Nanobody edits against a polymer-forming cytoskeletal protein

The site on this polymer-forming cytoskeletal protein from a Tissierellia bacterium posed a mixed chemical problem. Its strands offered backbone groups for hydrogen bonding, while oily side chains lay close to charged ones, so a binder had to cover the former without stranding the latter away from water.

Target sequence: MARYKNEYTTRNIDSLTGENIRIIGKVEGTGNLRIDGYIEGDIDYKGDVVISETGRVKGNISCSNITISGVVEGNVNATGKLVIMETGKLTGDVEVFNIVINDNGFFHGTCKMRANKPLENEASEESFS

Starting nanobody sequence: QVQLQESGGGLVQAGGSLRLSCAASERTFSRMTAGWFRQAPGREREFLAQINAKGTLRYYAESVKDRTTISRDNAKNTVYLEMNNLNADDTGIYFCAATSKSGILTEADFDYWGQGTQVTVSS

Structure prediction before any mutation:
């Protein structure tokens, strides 16, 4: 029988850290990931990543879509969209399908945009529904 | 109460590989975060890797990230640690640990601990 998430089934988020937590290491996985604390190291995630206003990443991020409201120092390889929110700061080079920088969002680096959006895998994890 | 039992330790040649298993007494283990730690003689216990209940989030200590894999098979109620390219510094007692807490956790967050299995790396 299927194992499904409860009332928050529209997003399944594996929250990595609290605001006051610092992590030095590598994170990998699948699904949706929210970062509220400090990570020094690489993130290789099959799915969407959110760097909250308190989140800080020093290292490279590979993901599907990413929204940055905190600070990222390193390169981002997103198969889909990068959004830098009003509080977001990204220093590094990016390879993405789309980039959006909201008012006051900060980006310093180079951007390479893919000509065609990669096909998204139909994951067996129905919990994204 | 969850009881954890590590296996797969022993003598390993330098450059070889380590494959450990952690079997749990209770099915609730499949809903828990699991982690692997080790302790060399005279040193503090150190974090190696952890994996969430679903197996979808894995976290590795920087020092071992390039040669370590954590995985789980919830049908077998078991978590695994594989570590390659061993050297003498990998000698120690390896512990499995578990907790019902979620997220990326520190050693203090883990409630249940195995007795440990000795790994000795010889040159």
């Amino acid at each position: 029988m299927a194992r499904y998430k409860n009332e928050y089934t529209t997003r399944n988020i594996d929250s990595l850290t609290g605001e006051n937590i610092r992590i030095i290491g590598k994170v990998e996985g699948t699904g949706n990931l929210r970062i509220d604390g400090y990570i020094e190291g690489d993130i290789d995630y099959k799915g969407d990543v959110v760097i909250s206003e308190t989140g800080r990443v020093k290292g490279n991020i590979s993901c599907s879509n990413i929204t940055i409201s905190g600070v990222v120092e390193g390169n981002v390889n997103a198969t889909g969209k990068l959004v830098i929110m009003e509080t977001g700061k990204l220093t590094g080079d990016v390879e993405v399908f789309n980039i959006v920088i909201n008012d006051n969002g900060f980006f310093h680096g180079t951007c390479k945009m893919r000509a065609n959006k990669p096909l998204e895998n139909e994951a067996s994890e129905e919990s994204f529904s | 109460q969850v009881q954890l039992q590590e296996s797969g330790g022993g003598l390993v040649q330098a450059g070889g590989s380590l494959r450990l298993s952690c079997a749990a007494s209770e099915r609730t283990f499949s809903r828990m975060t699991a982690g692997w730690f080790r302790q060399a003689p005279g040193r503090e216990r150190e974090f190696l890797a952890q994996i969430n209940a679903k197996g979808t989030l894995r976290y590795y200590a920087e020092s071992v990230k390039d040669r370590t894999t954590i995985s789980r098979d919830n049908a077998k109620n078991t978590v695994y640690l594989e570590m390659n390219n061993l050297n003498a510094d990998d000698t120690g007692i390896y512990f499995c640990a578990a907790t019902s807490k979620s997220g990326i956790l520190t050693e203090a967050d883990f409630d249940y601990w195995g007795q440990g299995t000795q790994v000795t790396v010889s040159s």

Every structure and binding outcome here was predicted by computation, and none was measured. Residues were numbered sequentially along each chain, without an antibody numbering scheme.

At the start, the binder's Thr56, Arg58 and Tyr60 paired backbone to backbone with the target's Thr30, Glu28 and Lys26, respectively. Each round edited the best binder so far, called the parent sequence, and was compared with it.

Round 1. T56N + R58K altered two CDR2 residues: Thr56, paired with the target's Thr30, and Arg58, which formed a salt bridge with the target's Glu28. Predicted binding was stronger, and both edits were kept. Asn56 added hydrogen bonds to the target's Asp14 and Thr30 backbone, while Lys58 retained the backbone pairing and packing but lost the salt bridge. The amide's added bonds may have outweighed that loss.

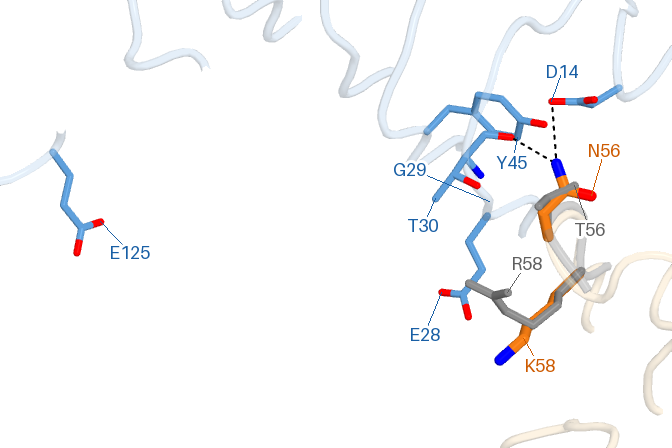
T56N + R58K beside target Asp14, Glu28 and Thr30, with old side chains gray, new ones orange and target residues blue. The close-ups each come from a single predicted structure, whose polar contacts are dashed; the description keeps to bonds found in a majority of the models.

Round 2. K54D + N56T replaced CDR2's Lys54, which grazed the target's Asn12 and Asp14, along with Asn56. The predicted effect was strongly negative. Asp54 found no lasting partner, and Thr56 kept only the backbone pairing. Besides the lost hydrogen bonds, a carboxylate near the target's Asp14 may have been repelled.

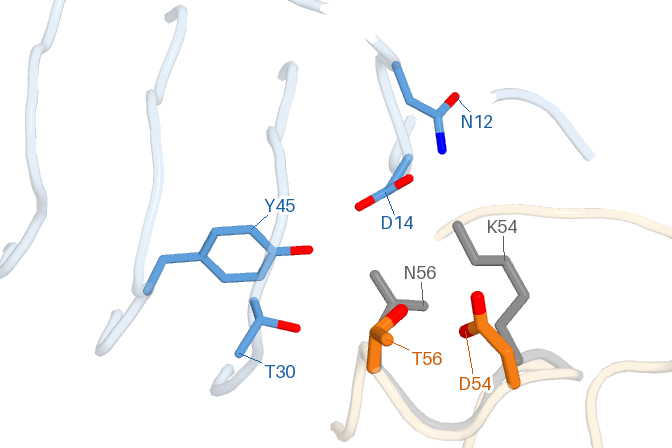
K54D + N56T with target Asn12, Asp14 and Thr30.

Round 3. R31S + N56G + G103T changed Asn56, the noncontacting Arg31 in CDR1, and CDR3's Gly103, which brushed the target's Leu16. The variant was expected to be a much weaker binder. Ser31 made no contact, while Thr103 settled against the target's Ser15, Leu16 and Thr17 and hydrogen-bonded to the Ser15 backbone. Gly56 bonded through its backbone to the target's Thr30 and Tyr45, but losing the amide may have cost more than these gains supplied.

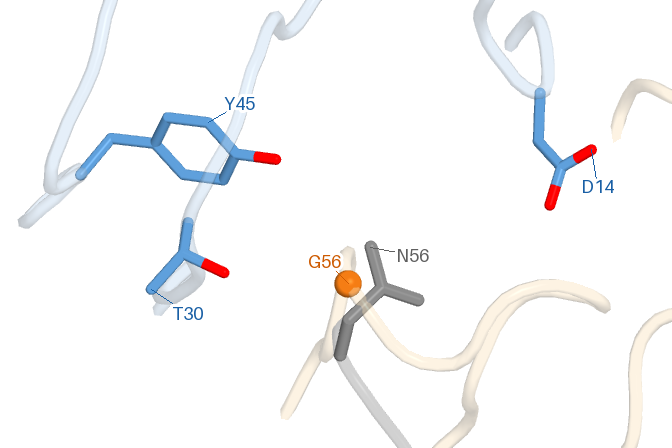
N56G with target Asp14, Thr30 and Tyr45.

Round 4. N56T + K58R + I104V restored the original CDR2 and shortened CDR3's Ile104, which lay against the target's Ile23. Predicted binding was weaker. Arg58 regained its salt bridge, Val104 touched the target's Leu16 and Ile23, and Thr56 reached the target's Asp14 but lacked asparagine's extra bond to the Thr30 backbone. That bond may have mattered more than the salt bridge.

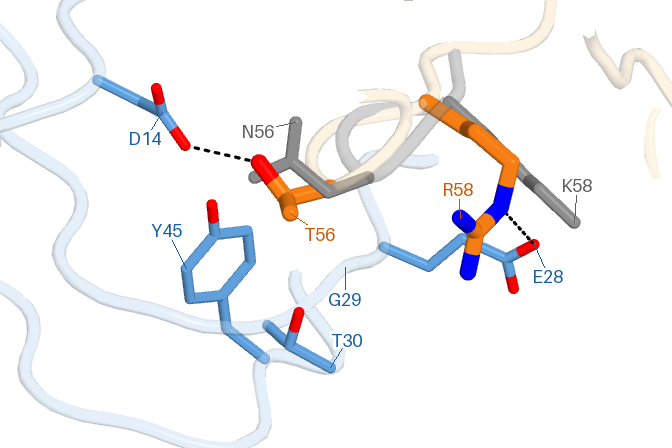
N56T + K58R with target Asp14, Glu28 and Thr30.

Round 5. N56H + G103I put larger side chains at Asn56, bonded to the target's Asp14 and Thr30, and at Gly103, near its Leu16. Predicted binding fell sharply. The complex could not be modelled reliably, so crowding at either position remained only a guess.

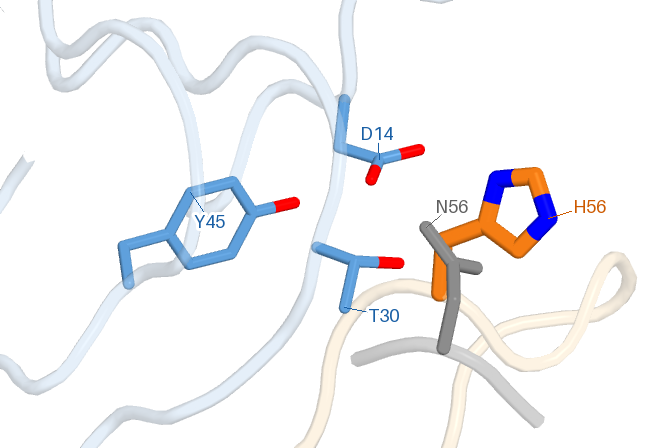
N56H with target Asp14, Thr30 and Tyr45.

Round 6. L57F + G103T + I104V changed CDR2's Leu57, which only skimmed the target's Asp14, Val27, Glu28 and Tyr45, together with Gly103 and Ile104, by the target's Leu16 and Ile23. The predicted effect was positive, and this became the parent sequence. Phe57 nestled against the target's Ser15, Val27, Leu33 and Tyr45. Thr103 and Val104 made only glancing contacts, and Asn56 lost its bond to the target's Asp14. The ring's fuller coverage of a largely hydrophobic patch was the likeliest benefit, although it was not tested alone.

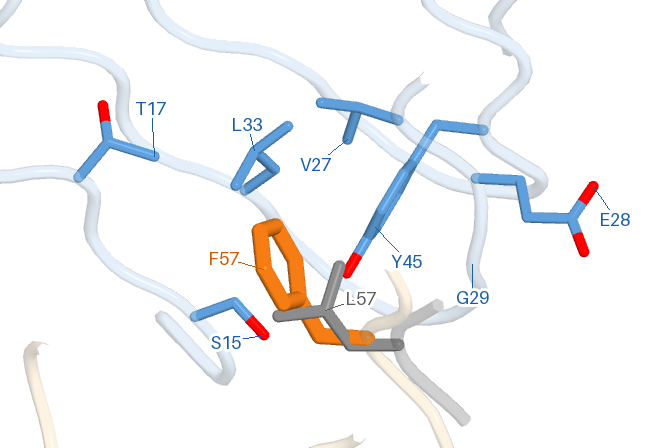
L57F with target Ser15, Val27, Leu33 and Tyr45.

Round 7. Y59W + E107A replaced CDR2's Tyr59, resting on the target's Ile23, and CDR3's Glu107, which had no regular partner. The result was expected to be a stronger binder, and both edits were carried forward. Trp59 covered the target's Ile23 and Gly25 and hydrogen-bonded to the Ile24 backbone, while Ala107 stayed out of contact. An indole, with its broad face and hydrogen-bond donor, plausibly suited an oily side chain next to exposed backbone.

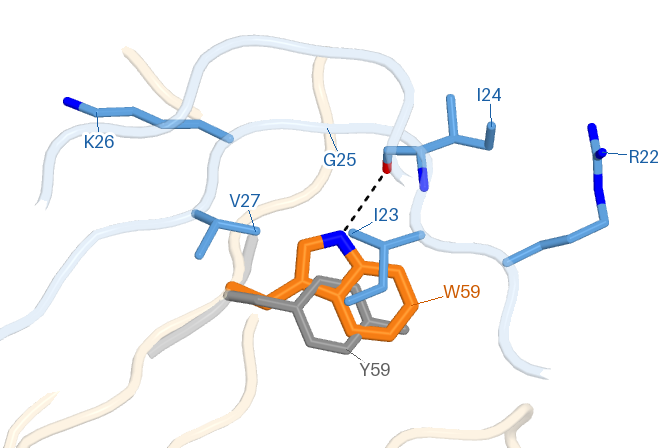
Y59W with target Ile23, Ile24 and Gly25.

Round 8. N56T + K58N + T103F altered Asn56, now bonded to the target's Thr30 and Tyr45, Lys58, lying along its Glu28, and Thr103, now against its Ile21. Predicted binding was far weaker. No dependable arrangement of the complex emerged, leaving the lost amide, the lost charge and the bulky ring all possible causes.

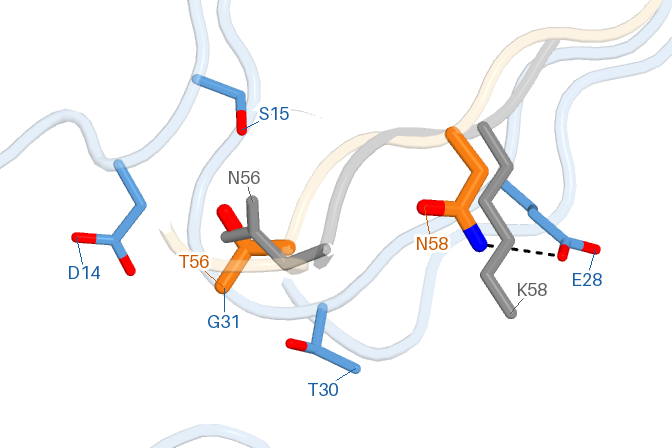
N56T + K58N with target Asp14, Glu28 and Thr30.

Round 9. N52G + F57Y + S102R changed CDR2's Asn52, lightly touching the target's Asp14 and Ser15, Phe57 in its hydrophobic patch, and CDR3's noncontacting Ser102. The predicted effect was large and negative. The binder's placement was too uncertain to read contacts from, though a tyrosine hydroxyl could be costly to bury near the target's Val27 and Leu33.

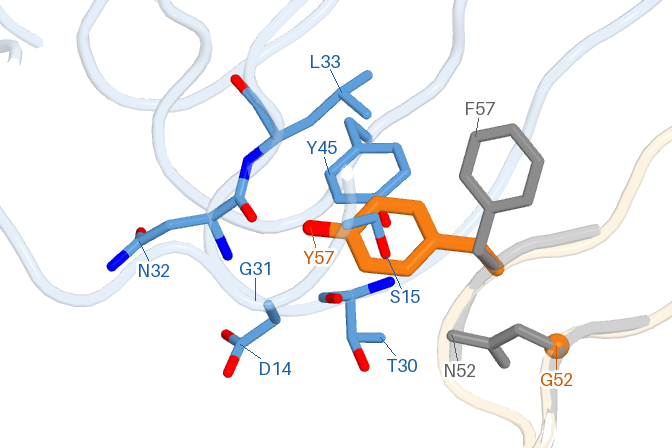
N52G + F57Y overlaid on the parent sequence's pose, with target Asp14, Ser15, Leu33 and Tyr45.

Round 10. F57L + S102Y removed the ring from that same patch and enlarged the unengaged Ser102. A much weaker binder was expected. Leu57 still met the target's Leu33 and Tyr45 but no longer its Ser15 and Val27, Trp59 lost its hydrogen bond, and Tyr102 gained no partner. Leucine probably underfilled the patch, although an indirect effect of Tyr102 could not be excluded.

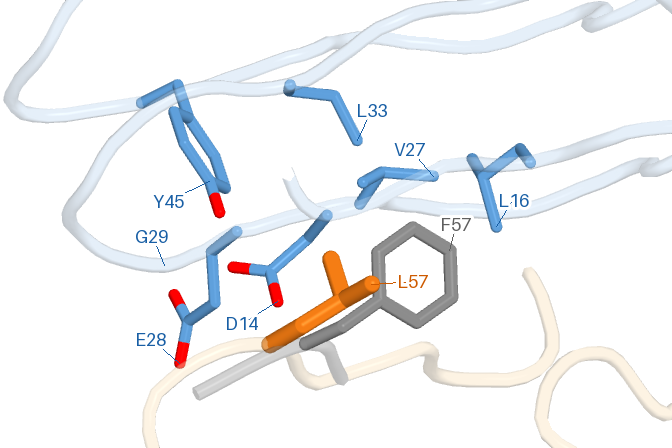
F57L with target Val27, Leu33 and Tyr45.

Round 11. K58E + L105T reversed the charge of Lys58, beside the target's Glu28, and made CDR3's Leu105, against the target's Ile21, smaller and more polar. Predicted binding dropped steeply. Without a trustworthy model of the complex, repulsion between glutamates and lost hydrophobic contact were both only conjectures.

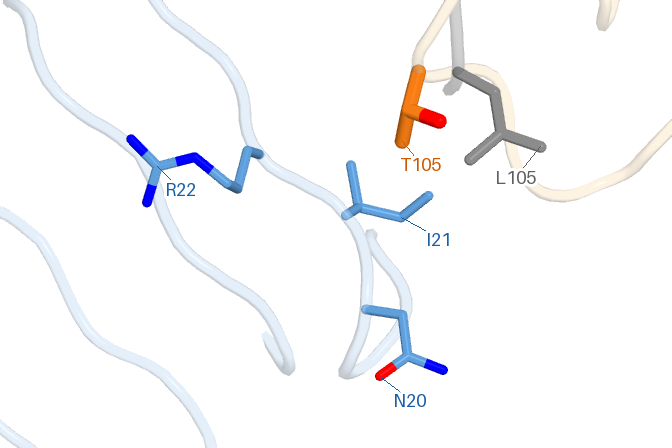
L105T overlaid on the parent sequence's pose, with target Asn20, Ile21 and Arg22.

Round 12. T99R + K101G + D109E changed three CDR3 residues, none in sustained contact with the target. Predicted binding was stronger, making this the parent sequence. Arg99 and Gly101 remained out of contact, Glu109 just reached the target's Ile21, and Leu105 lost its packing there. These contacts did not explain the gain.

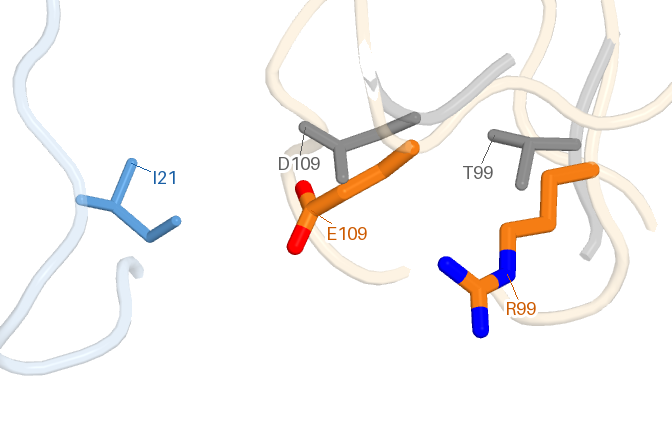
T99R + D109E with target Ile21.

Round 13. N56T + W59Y reverted Asn56, bonded to the target's Thr30 and Tyr45, and Trp59, which engaged its Ile23 and Ile24. The predicted effect was negative. Thr56 traded the extra Thr30 bond for one to the target's Ser15. Tyr59 contacted the target's Ile23, Ile24 and Gly25 and also bonded to the Ile24 backbone, so that bond was not unique to tryptophan. The missing amide or the smaller ring may have been responsible.

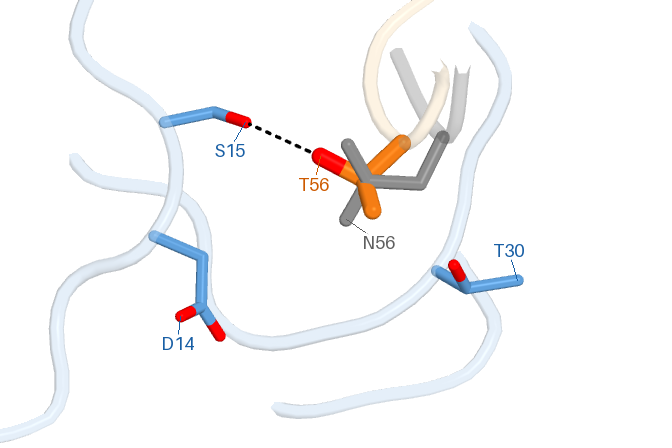
N56T with target Asp14, Ser15 and Thr30.

Round 14. R31N + N56T + W59Y combined the same reversions with a change at Arg31, which lay clear of the target. Again, a weaker binder was expected. Asn31 touched nothing consistently, Thr56 made only its backbone bonds, and Tyr59 kept only the packing against the target's Ile23. Tyrosine's hydrogen bond thus looked less dependable, and the amide was missing once more.

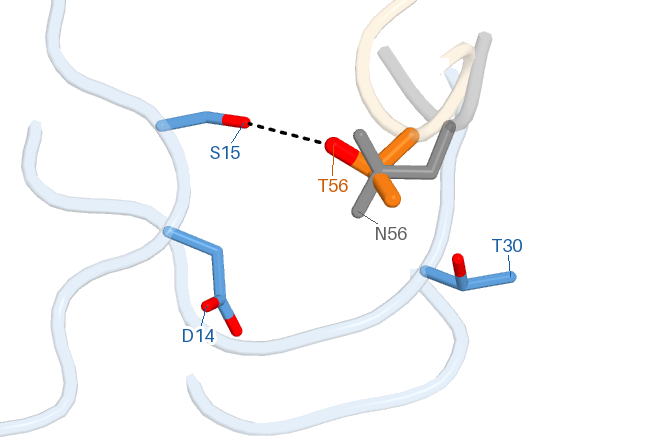
N56T near target Asp14, Ser15 and Thr30.

Round 15. N56T + F57M + V104H replaced Asn56 and Phe57 at their CDR2 contacts, plus Val104, now seated on the target's Thr17, Ile21 and Ile23. Predicted binding was much weaker. Thr56 again swapped the extra Thr30 bond for one to the target's Ser15, Met57 lost the target's Tyr45, and His104 merely skirted its Leu16 and Ile21. Poorer hydrophobic packing in both loops probably contributed.

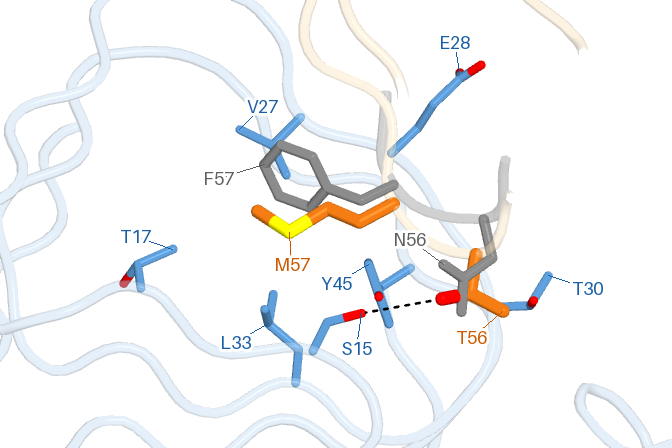
N56T + F57M with target Ser15, Val27, Thr30, Leu33 and Tyr45.

Round 16. N56G + F57Y + K58R altered the consecutive residues that held the target's Thr30, its Val27 and Leu33 patch, and its Glu28. The predicted effect was heavily negative. No reliable binding geometry was found, but glycine's flexibility or a buried hydroxyl could have unsettled the strand pairing.

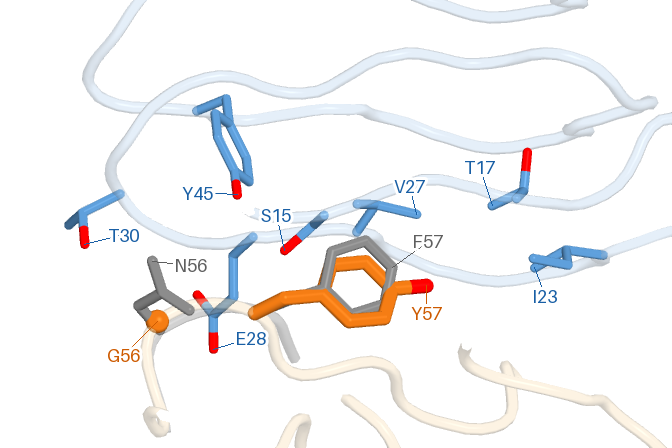
N56G + F57Y with target Ser15, Val27, Thr30 and Tyr45.

The best design overall came from round 12 and was expected to be a far stronger binder than the start. It carried T56N + L57F + R58K + Y59W + T99R + K101G + G103T + I104V + E107A + D109E, and its interface was modelled with confidence.

Final nanobody sequence: QVQLQESGGGLVQAGGSLRLSCAASERTFSRMTAGWFRQAPGREREFLAQINAKGNFKWYAESVKDRTTISRDNAKNTVYLEMNNLNADDTGIYFCAARSGSTVLTAAEFDYWGQGTQVTVSS

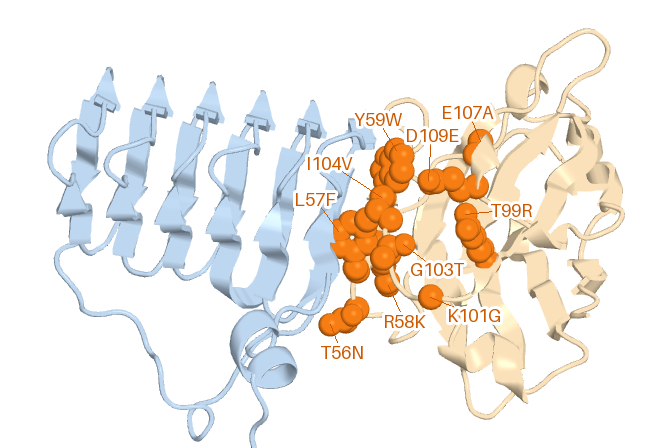
The final complex, with the target pale blue, the binder pale orange and side chains differing from the start as orange spheres.

The predictions favored a binder whose positions 56, 58 and 60 paired with the target's backbone at Thr30, Glu28 and Lys26. Along that stretch they favored a small amide at 56, phenylalanine at 57 for the target's Val27, Leu33 and Tyr45, lysine at 58 beside Glu28, and tryptophan at 59 over Ile23. Around it, the binder's Asn52 hydrogen-bonded to the target's Ser15, Lys54 formed a salt bridge with Asp14, framework Lys65 rested against Lys26, and the compact, nonpolar Val104 covered Thr17, Ile21 and Ile23.

The predictions disfavored variants with acids at binder positions 54 or 58, with Asn56 or Phe57 replaced, with bulky residues at 102 or 103, or with histidine at 104. Because every round combined edits, each of these preferences remained an inference.